# Nanobody mutations against a bacterial GIY-YIG domain-containing protein

Target sequence: MARWFCYLLECADGSLYTGITPALERRVRRHNDGSASKYTRARRPVRLVWAEPWPDRASASRREWHVKRLPRVAKRTLALRGAETR

Starting nanobody, numbered sequentially along the chain: QVKLEESGGGLVQAGGSLRLSCAASERTSSTDNFAWFRQAPGAEREFVAVIKWKSGSTYYADSVKGRFTISRDNAKVTVYLQMNNLKREDTAVYFCAVNQLRRIITNSELYVYWGQGTQVTVSS

Here is the predicted structure of the unmutated complex.
């Protein structure tokens, strides 16, 4: 059963990057290879600090939009809690 | 960036023991989960055990509780899986995996670094 994730990466400069993906391993590897985004490429290495599963891309995208708009402190609070387990 | 190398697999008779090792190529963060997963032919990858690098807290799948012990060696950046009283149903390729999430994680989809796997075969 395919699932989507909304996730946060901590970049080398301490900044947080929000994204979505159906495959966290591949996506994190792409970020660290420098082939995922200009933002993270310039701030490598990155590490996964939070992830949250969603049943489909649309719901993960809605969550991504909300997370991107969170203040930095709130994003850090998500990272302190870590990933939701199933 | 983190490379994992498993070793210690092999052929063993039912009731026997094996010890698997997973060496990490570089220092890991204090939030790391080190986990063992296994996959039998035709089956989905299954959670076995996990240890939090910093706290040493562990969690086990019900099917291996009391028989398997996960442990770590901080100096060698190595995690072990001691497998005792092995059963035929323990036959699988065993994979070491790491993520850097703060909570204990049993979902394989949340692991971002994986080893190549080591075969464990338990004969009748």
């Amino acid at each position: 059963m395919a699932r989507w994730f909304c996730y946060l990466l901590e970049c080398a400069d301490g900044s947080l990057y929000t994204g979505i993906t159906p495959a966290l391993e591949r996506r994190v590897r792409r970020h660290n290879d420098g082939s995922a985004s200009k933002y993270t490429r310039a701030r490598r290495p990155v590490r996964l600090v939070w992830a949250e599963p969603w049943p489909d891309r649309a719901s993960a995208s809605r969550r991504e939009w909300h997370v991107k708009r969170l203040p930095r402190v709130a994003k850090r609070t998500l990272a302190l809690r870590g990933a939701e387990t199933r | 960036q983190v490379k994992l190398e498993e070793s210690g697999g092999g052929l063993v008779q039912a009731g026997g023991s094996l010890r698997l090792s997973c060496a990490a190529s570089e220092r890991t963060s204090s939030t790391d989960n080190f986990a063992w997963f296994r996959q039998a032919p035709g089956a989905e990858r299954e959670f076995v055990a996990v240890i939090k690098w910093k706290s040493g807290s562990t969690y086990y799948a019900d099917s291996v509780k009391g028989r398997f012990t996960i442990s770590r060696d901080n100096a060698k950046v190595t995690v072990y899986l001691q497998m005792n009283n092995l059963k035929r149903e323990d036959t699988a390729v065993y994979f070491c995996a790491v993520n850097q999430l703060r909570r204990i994680i049993t979902n394989s989809e949340l692991y971002v670094y994986w080893g190549q796997g080591t075969q464990v075969t338990v004969s009748s």

All structures and outcomes here come from computed predictions rather than measurements.

## CDR1 and the hydrophobic contacts of CDR3

Trial 1. Does F34W/L110F make the binder less sticky toward the target?

Result: No, it is predicted to become stickier. In CDR3, Leu110 touches only target Phe5, whereas Phe110 also reaches Leu24, Ala51, Pro53, Ala83 and Thr85. Position 34, in CDR1, makes no consistent contact before or after. The broad aromatic ring plausibly fills a largely nonpolar patch, though Trp34 could contribute indirectly. This variant becomes the parent sequence.

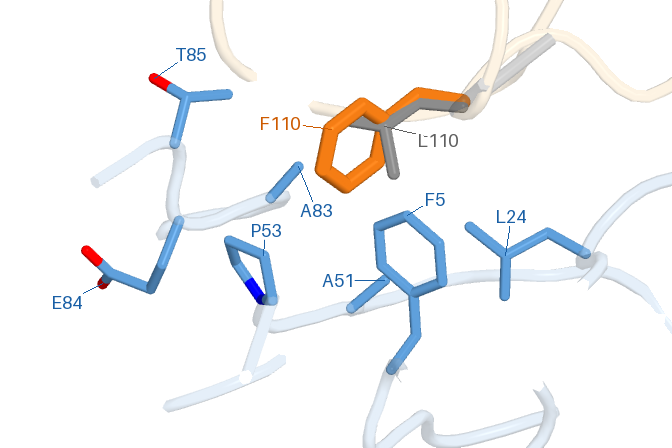
L110F near target Phe5, Ala51 and Pro53, with the old side chain gray, the new one orange and target residues blue. In every panel, a dashed line is a polar contact in that particular model; only those that persist from model to model count as bonds in the text.

Trial 2. How would you describe the impact of L101D on binding?

Result: Strongly negative, the prediction says. Leu101, in CDR3, rests against target Leu48, Val49 and Ala83, while the aspartate variant cannot be placed reliably on the target. Burying a charge against these nonpolar residues is probably costly. The parent sequence stays.

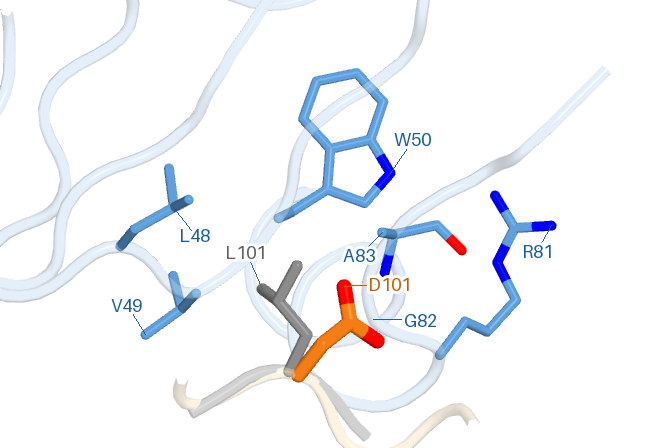
L101D, overlaid on the earlier pose, near target Leu48, Val49 and Trp50.

Trial 3. Does N107D/E109D reduce the binder's affinity for the target?

Result: Yes, predicted affinity falls sharply. Of these CDR3 residues, Asn107 has no lasting contact and Glu109 lies against target Phe5. The variant has no dependable pose. The shorter Asp109 might bring its charge too near the ring, but the two effects cannot be separated here. Neither mutation is kept.

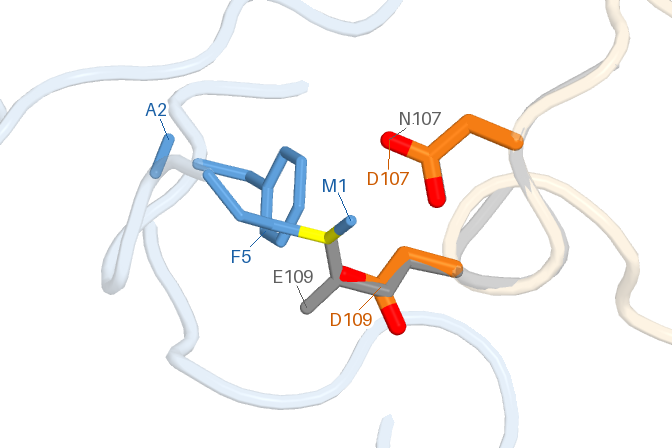
N107D/E109D, overlaid on the earlier pose, near target Met1, Ala2 and Phe5.

Trial 4. Does binding get worse or better with L101R/E109V?

Result: Much worse, as modelled. The parent's Leu101 meets target Leu48, Val49 and Ala83, and its Glu109 meets target Phe5, but no convincing arrangement emerges for the variant. Arginine may suit the nonpolar site as poorly as aspartate does, although Val109 could share the blame. Both are discarded.

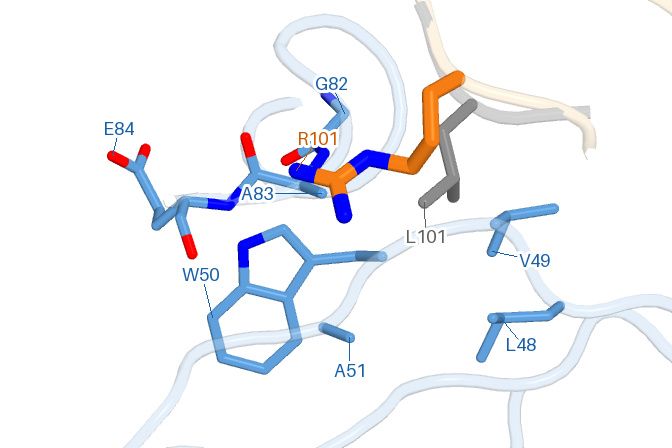
L101R, overlaid on the earlier pose, near target Leu48, Val49 and Ala83.

Trial 5. Does T31D/E109G hurt or help binding?

Result: It is predicted to help. Position 31, in CDR1, has no steady contact in either form, and Gly109 only grazes target Phe5 and Leu24. Binder Arg103 trades a hydrogen bond to the target's Arg81 backbone for packing on Ala83. Binder Leu101 loses target Ala83, and Phe110 loses target Leu24. These contacts do not readily explain the gain. Both mutations enter the parent sequence.

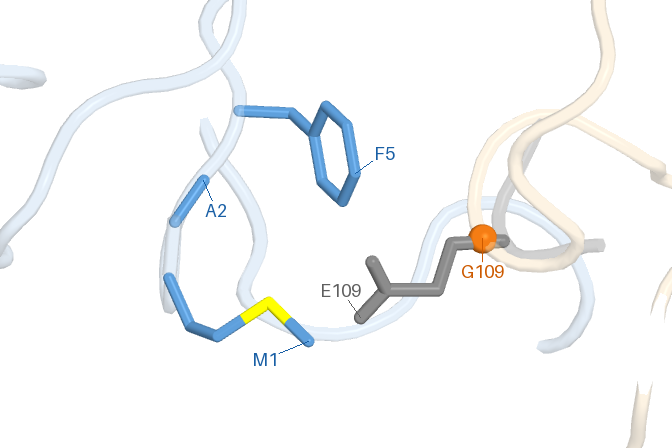
E109G beside target Met1, Ala2 and Phe5.

Trial 6. With Q100K/F110Y, does the binder become less sticky?

Result: Yes, far less sticky in the prediction. Lys100, in CDR3, lies against target Arg47 as glutamine does, but brings like charges together. Tyr110 hydrogen-bonds to the target's Glu84 backbone and loses Pro53. Binder Arg102 and Arg103 gain hydrogen bonds to the target backbone, though Arg103 stops packing on Ala83. Charge repulsion or a poorly accommodated hydroxyl may outweigh the new bonds. The parent sequence is unchanged.

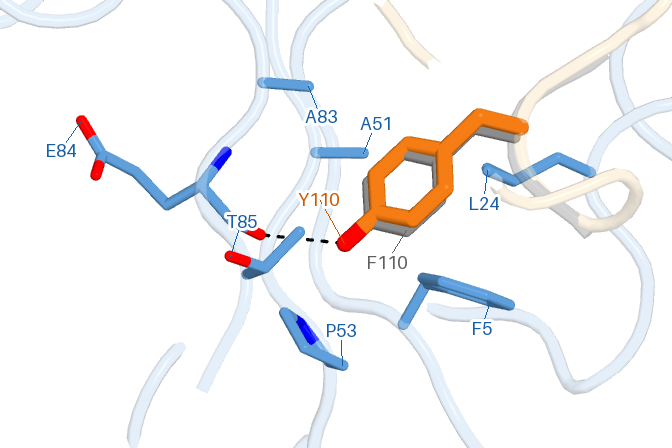
F110Y among target Phe5, Ala51, Pro53 and Glu84.

## CDR3 and the two ends of the target chain

Trial 7. What is the impact of G109E on binding?

Result: Negligible, according to the prediction. The restored glutamate packs against target Phe5 and forms a salt bridge with Arg3. Binder Phe110 regains target Leu24, while framework Trp114 loses target Glu25. Since glycine and glutamate fare alike, the gain in trial 5 may owe more to Asp31. The parent sequence keeps Gly109.

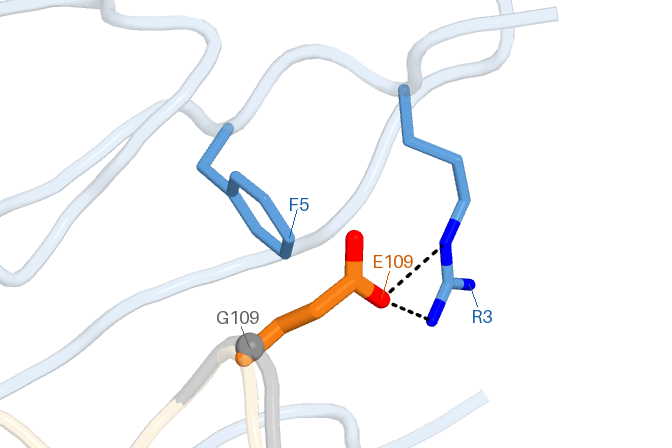
G109E beside target Arg3 and Phe5.

Trial 8. Does R103I reduce affinity for the target?

Result: Yes, computed affinity drops steeply. Arg103, in CDR3, both packs against target Ala83 and hydrogen-bonds to its backbone, in the loop that ends the target chain. With isoleucine, the binder's placement becomes uncertain. A short, branched hydrocarbon offers neither arginine's reach nor its hydrogen-bond donors, which probably matters beside exposed backbone. Arg103 stays.

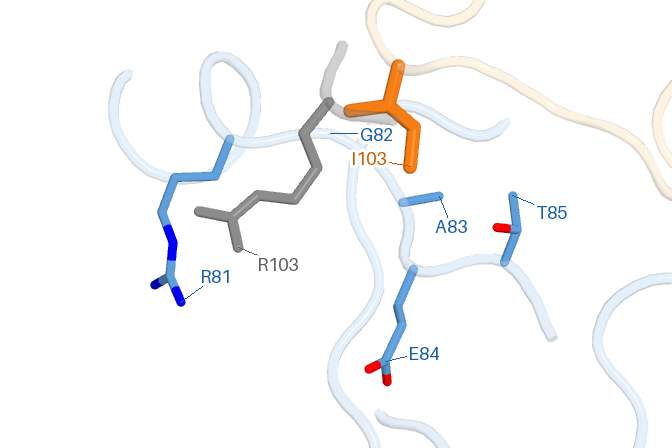
R103I near target Arg81, Gly82 and Ala83.

## The helix and strand faces

Trial 9. Is binding worse or better with V112M?

Result: Far worse, by prediction. Val112, in CDR3, sits against the target helix at Leu24, Glu25 and Val28. Methionine keeps these contacts and adds Leu48, but binder Leu101, Arg103 and Phe110 lose packing on target Trp50, Ala83 and Pro53, respectively. Despite small gains elsewhere, the longer side chain seems to nudge the loop out of its fit. Valine is retained.

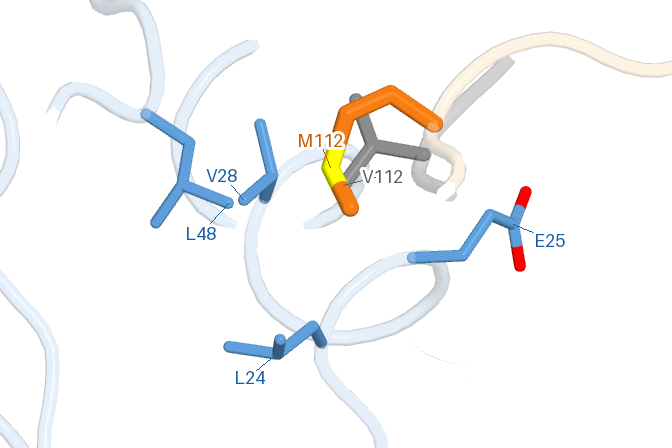
V112M against target Leu24, Glu25, Val28 and Leu48.

Trial 10. Does L101G/F110I hurt or help binding?

Result: It is expected to hurt badly. In the parent sequence, Leu101 covers target Leu48, Val49, Trp50 and Gly82, while Phe110 covers target Phe5, Ala51, Pro53 and Ala83. The variant yields no trustworthy pose. Removing one side chain and shrinking the other probably strips away too much nonpolar surface, though their shares are unknown. Neither mutation carries forward.

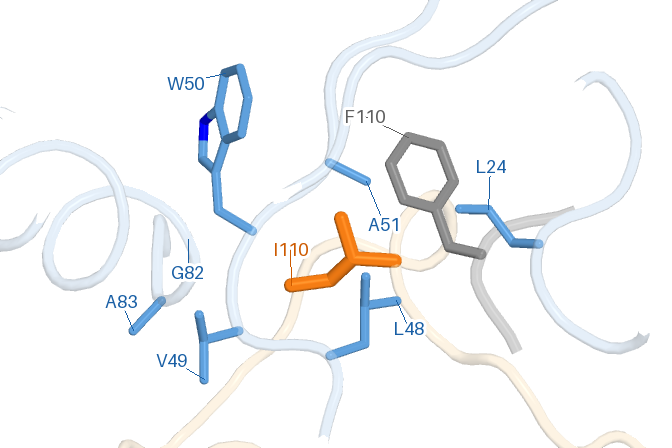
F110I with target Leu24, Ala51, Ala83 and neighbouring residues.

Trial 11. Does R102Y/F110I leave the binder less sticky?

Result: Yes, its predicted grip is much weaker. Tyr102, in CDR3, keeps arginine's contact with target Leu80 and adds Arg81. Ile110 holds target Phe5 and Ala51 and gains Leu24, but misses Pro53 and Ala83. Binder Arg103 also loses its packing on Ala83. Isoleucine may be too short to span the patch, but Tyr102 could also be responsible. The parent sequence stands.

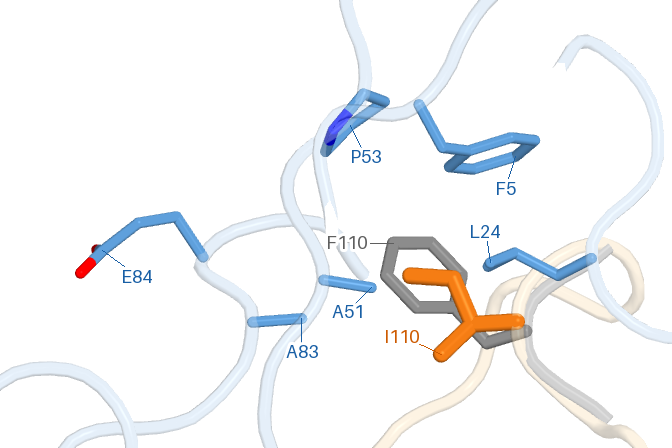
F110I near target Phe5, Leu24, Ala51 and Pro53.

## Around the target's C-terminal loop and Phe5

Trial 12. How would you describe the impact of R103S/G109F?

Result: Very negative, as computed. Ser103 only brushes target Arg81, Gly82 and Ala83, without arginine's backbone hydrogen bond. Phe109 settles against target Phe5, and binder Phe110 picks up target Leu24. Given trial 8, losing arginine is a likely cause, although the bulk of Phe109 is not tested alone. Both mutations are dropped.

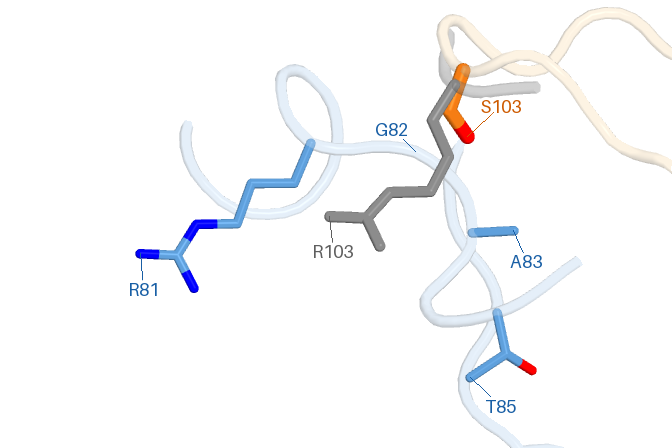
R103S near target Arg81, Gly82, Ala83 and Thr85.

Trial 13. Does G109E/F110L reduce the binder's affinity?

Result: Yes, modelled affinity decreases greatly. Glu109 packs on target Phe5, this time without a salt bridge. Leu110 retains only Phe5, giving up Ala51, Pro53 and Ala83, and binder Arg103 no longer packs on target Ala83. Because G109E alone changes little, the loss points to the missing ring at 110. The parent sequence remains in place.

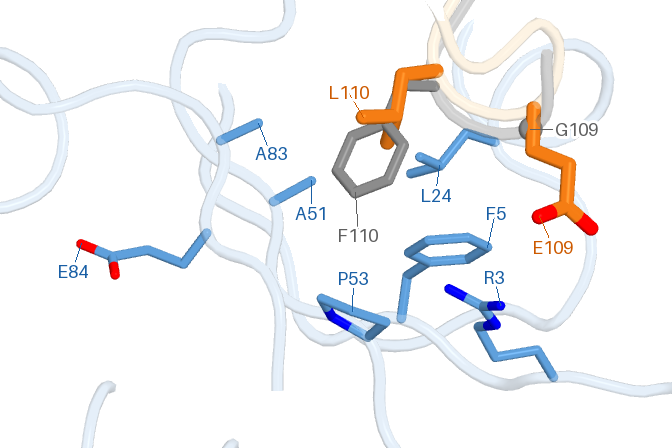
G109E/F110L near target Arg3, Phe5, Ala51 and Pro53.

Trial 14. Does binding get worse or better with L101F/R103K?

Result: Much worse, the prediction indicates. Phe101 adds target Ala51 and Ala83 to leucine's contacts, but Lys103 merely skims Ala83, Glu84 and Thr85, with no backbone hydrogen bond. Binder Val112 also pulls away from target Leu24 and Glu25. The larger ring may displace the loop, or lysine's charge may be no substitute for arginine's flat hydrogen-bonding group. Neither is adopted.

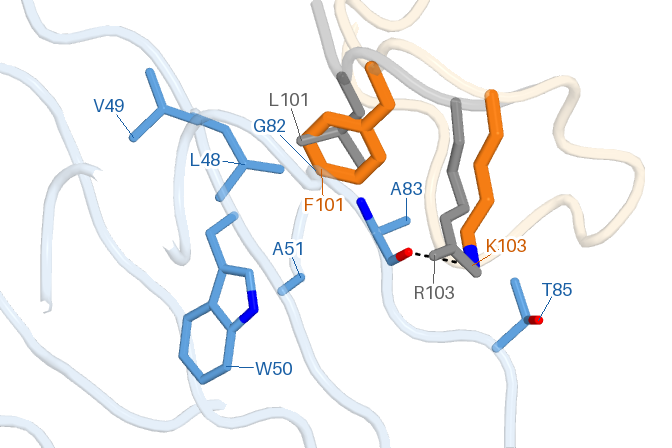
L101F/R103K near target Leu48, Trp50, Ala83 and Thr85.

## Around target Arg3 and Arg47

Trial 15. Does N107D hurt or help binding?

Result: It helps, in the prediction. Asn107 has no regular partner, whereas Asp107 forms a salt bridge with target Arg3. The swap adds a complementary charge with almost no change in size, which likely explains the gain. The loss in trial 3 may therefore reflect Asp109 or the different parent sequence. Asp107 is carried forward.

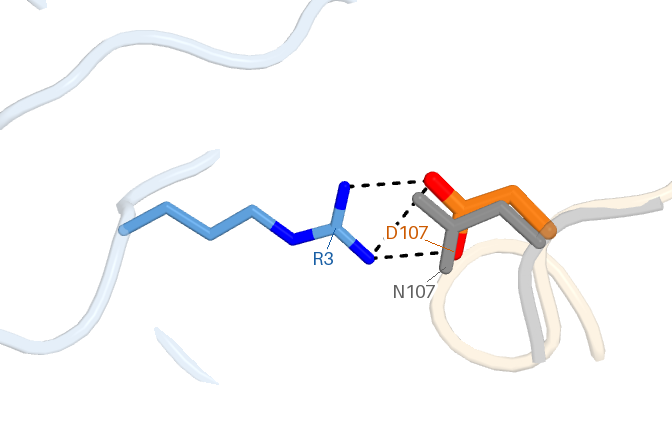
N107D beside target Arg3.

Trial 16. With Q100D/D107E, does the binder become less sticky?

Result: Yes, it is predicted to be far less sticky. Glu107 preserves the salt bridge to target Arg3. Asp100, despite its complementary charge, loses glutamine's packing on target Arg47 and makes only glancing contact there and at Leu48. Binder Arg103 loses packing on target Ala83. Aspartate may be too short at 100, or glutamate too long at 107. The parent sequence is kept.

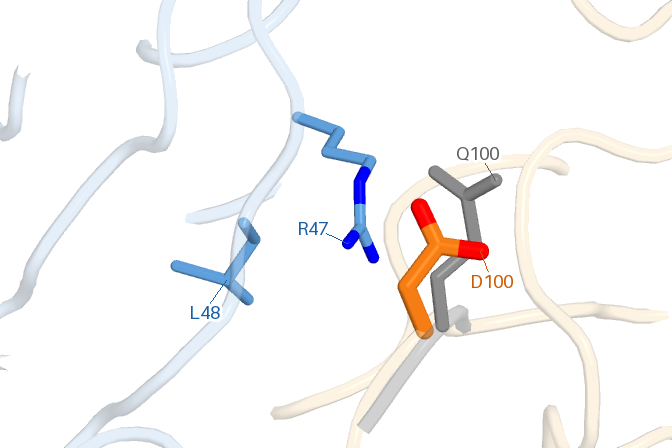
Q100D near target Arg47 and Leu48.

Trial 17. What is the impact of Q100W/R103V on binding?

Result: Strongly negative, as modelled. Trp100 still lies against target Arg47. Val103 touches target Thr85 but loses both the packing and the hydrogen bond at Ala83, and binder Leu101 loses target Gly82. This fits the other replacements of Arg103, though tryptophan's own effect is unresolved. Neither mutation is retained.

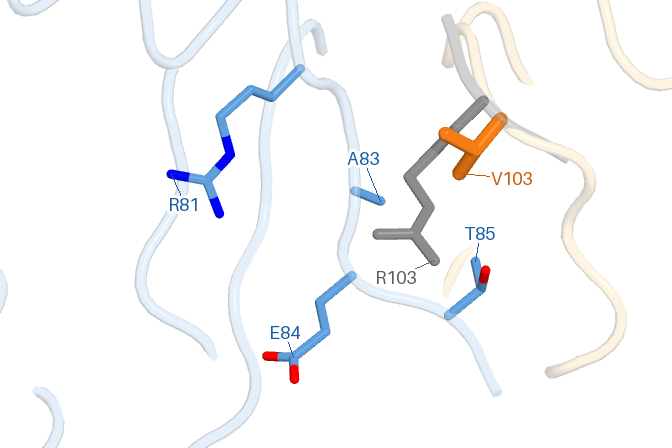
R103V near target Arg81, Ala83, Glu84 and Thr85.

## What the target wants from a binder

The best design comes from trial 15 and carries T31D/F34W/N107D/E109G/L110F. It is predicted to bind far better than the starting nanobody, with a confidently modelled interface.

Final sequence: QVKLEESGGGLVQAGGSLRLSCAASERTSSDDNWAWFRQAPGAEREFVAVIKWKSGSTYYADSVKGRFTISRDNAKVTVYLQMNNLKREDTAVYFCAVNQLRRIITDSGFYVYWGQGTQVTVSS

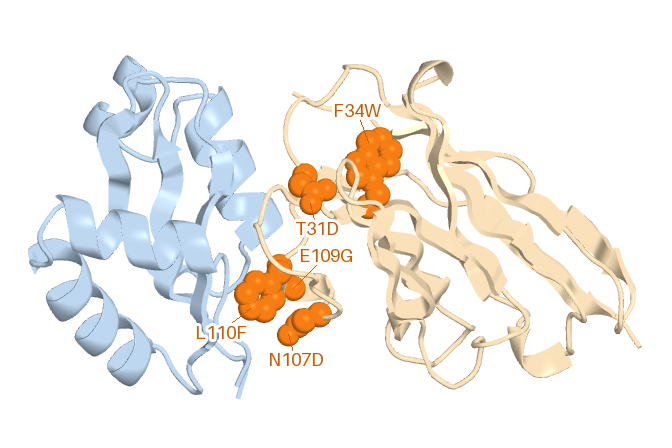
The final complex, with the target pale blue, the binder pale orange and side chains that differ from the start shown as orange spheres.

The predictions favor a CDR3 with well-fitted nonpolar side chains: leucine at 101 on target Leu48, Val49, Trp50 and Gly82, phenylalanine at 110 across target Phe5, Ala51, Pro53 and Ala83, and compact valine at 112 against the Leu24 helix. They also favor arginine at 103 to hydrogen-bond to the target's Ala83 backbone, and aspartate at 107 to pair with target Arg3. Binder Gln100, Arg102 and Trp114 complete the interface at target Arg47, Leu80 and Glu25, respectively, though none is mutated alone. Position 109 accepts glycine or glutamate.

The predictions argue against a charge at 101, a smaller side chain at 110, a longer one at 112, and replacing Arg103. Extra contacts tend to bring no predicted benefit when they cost neighbouring residues their fit.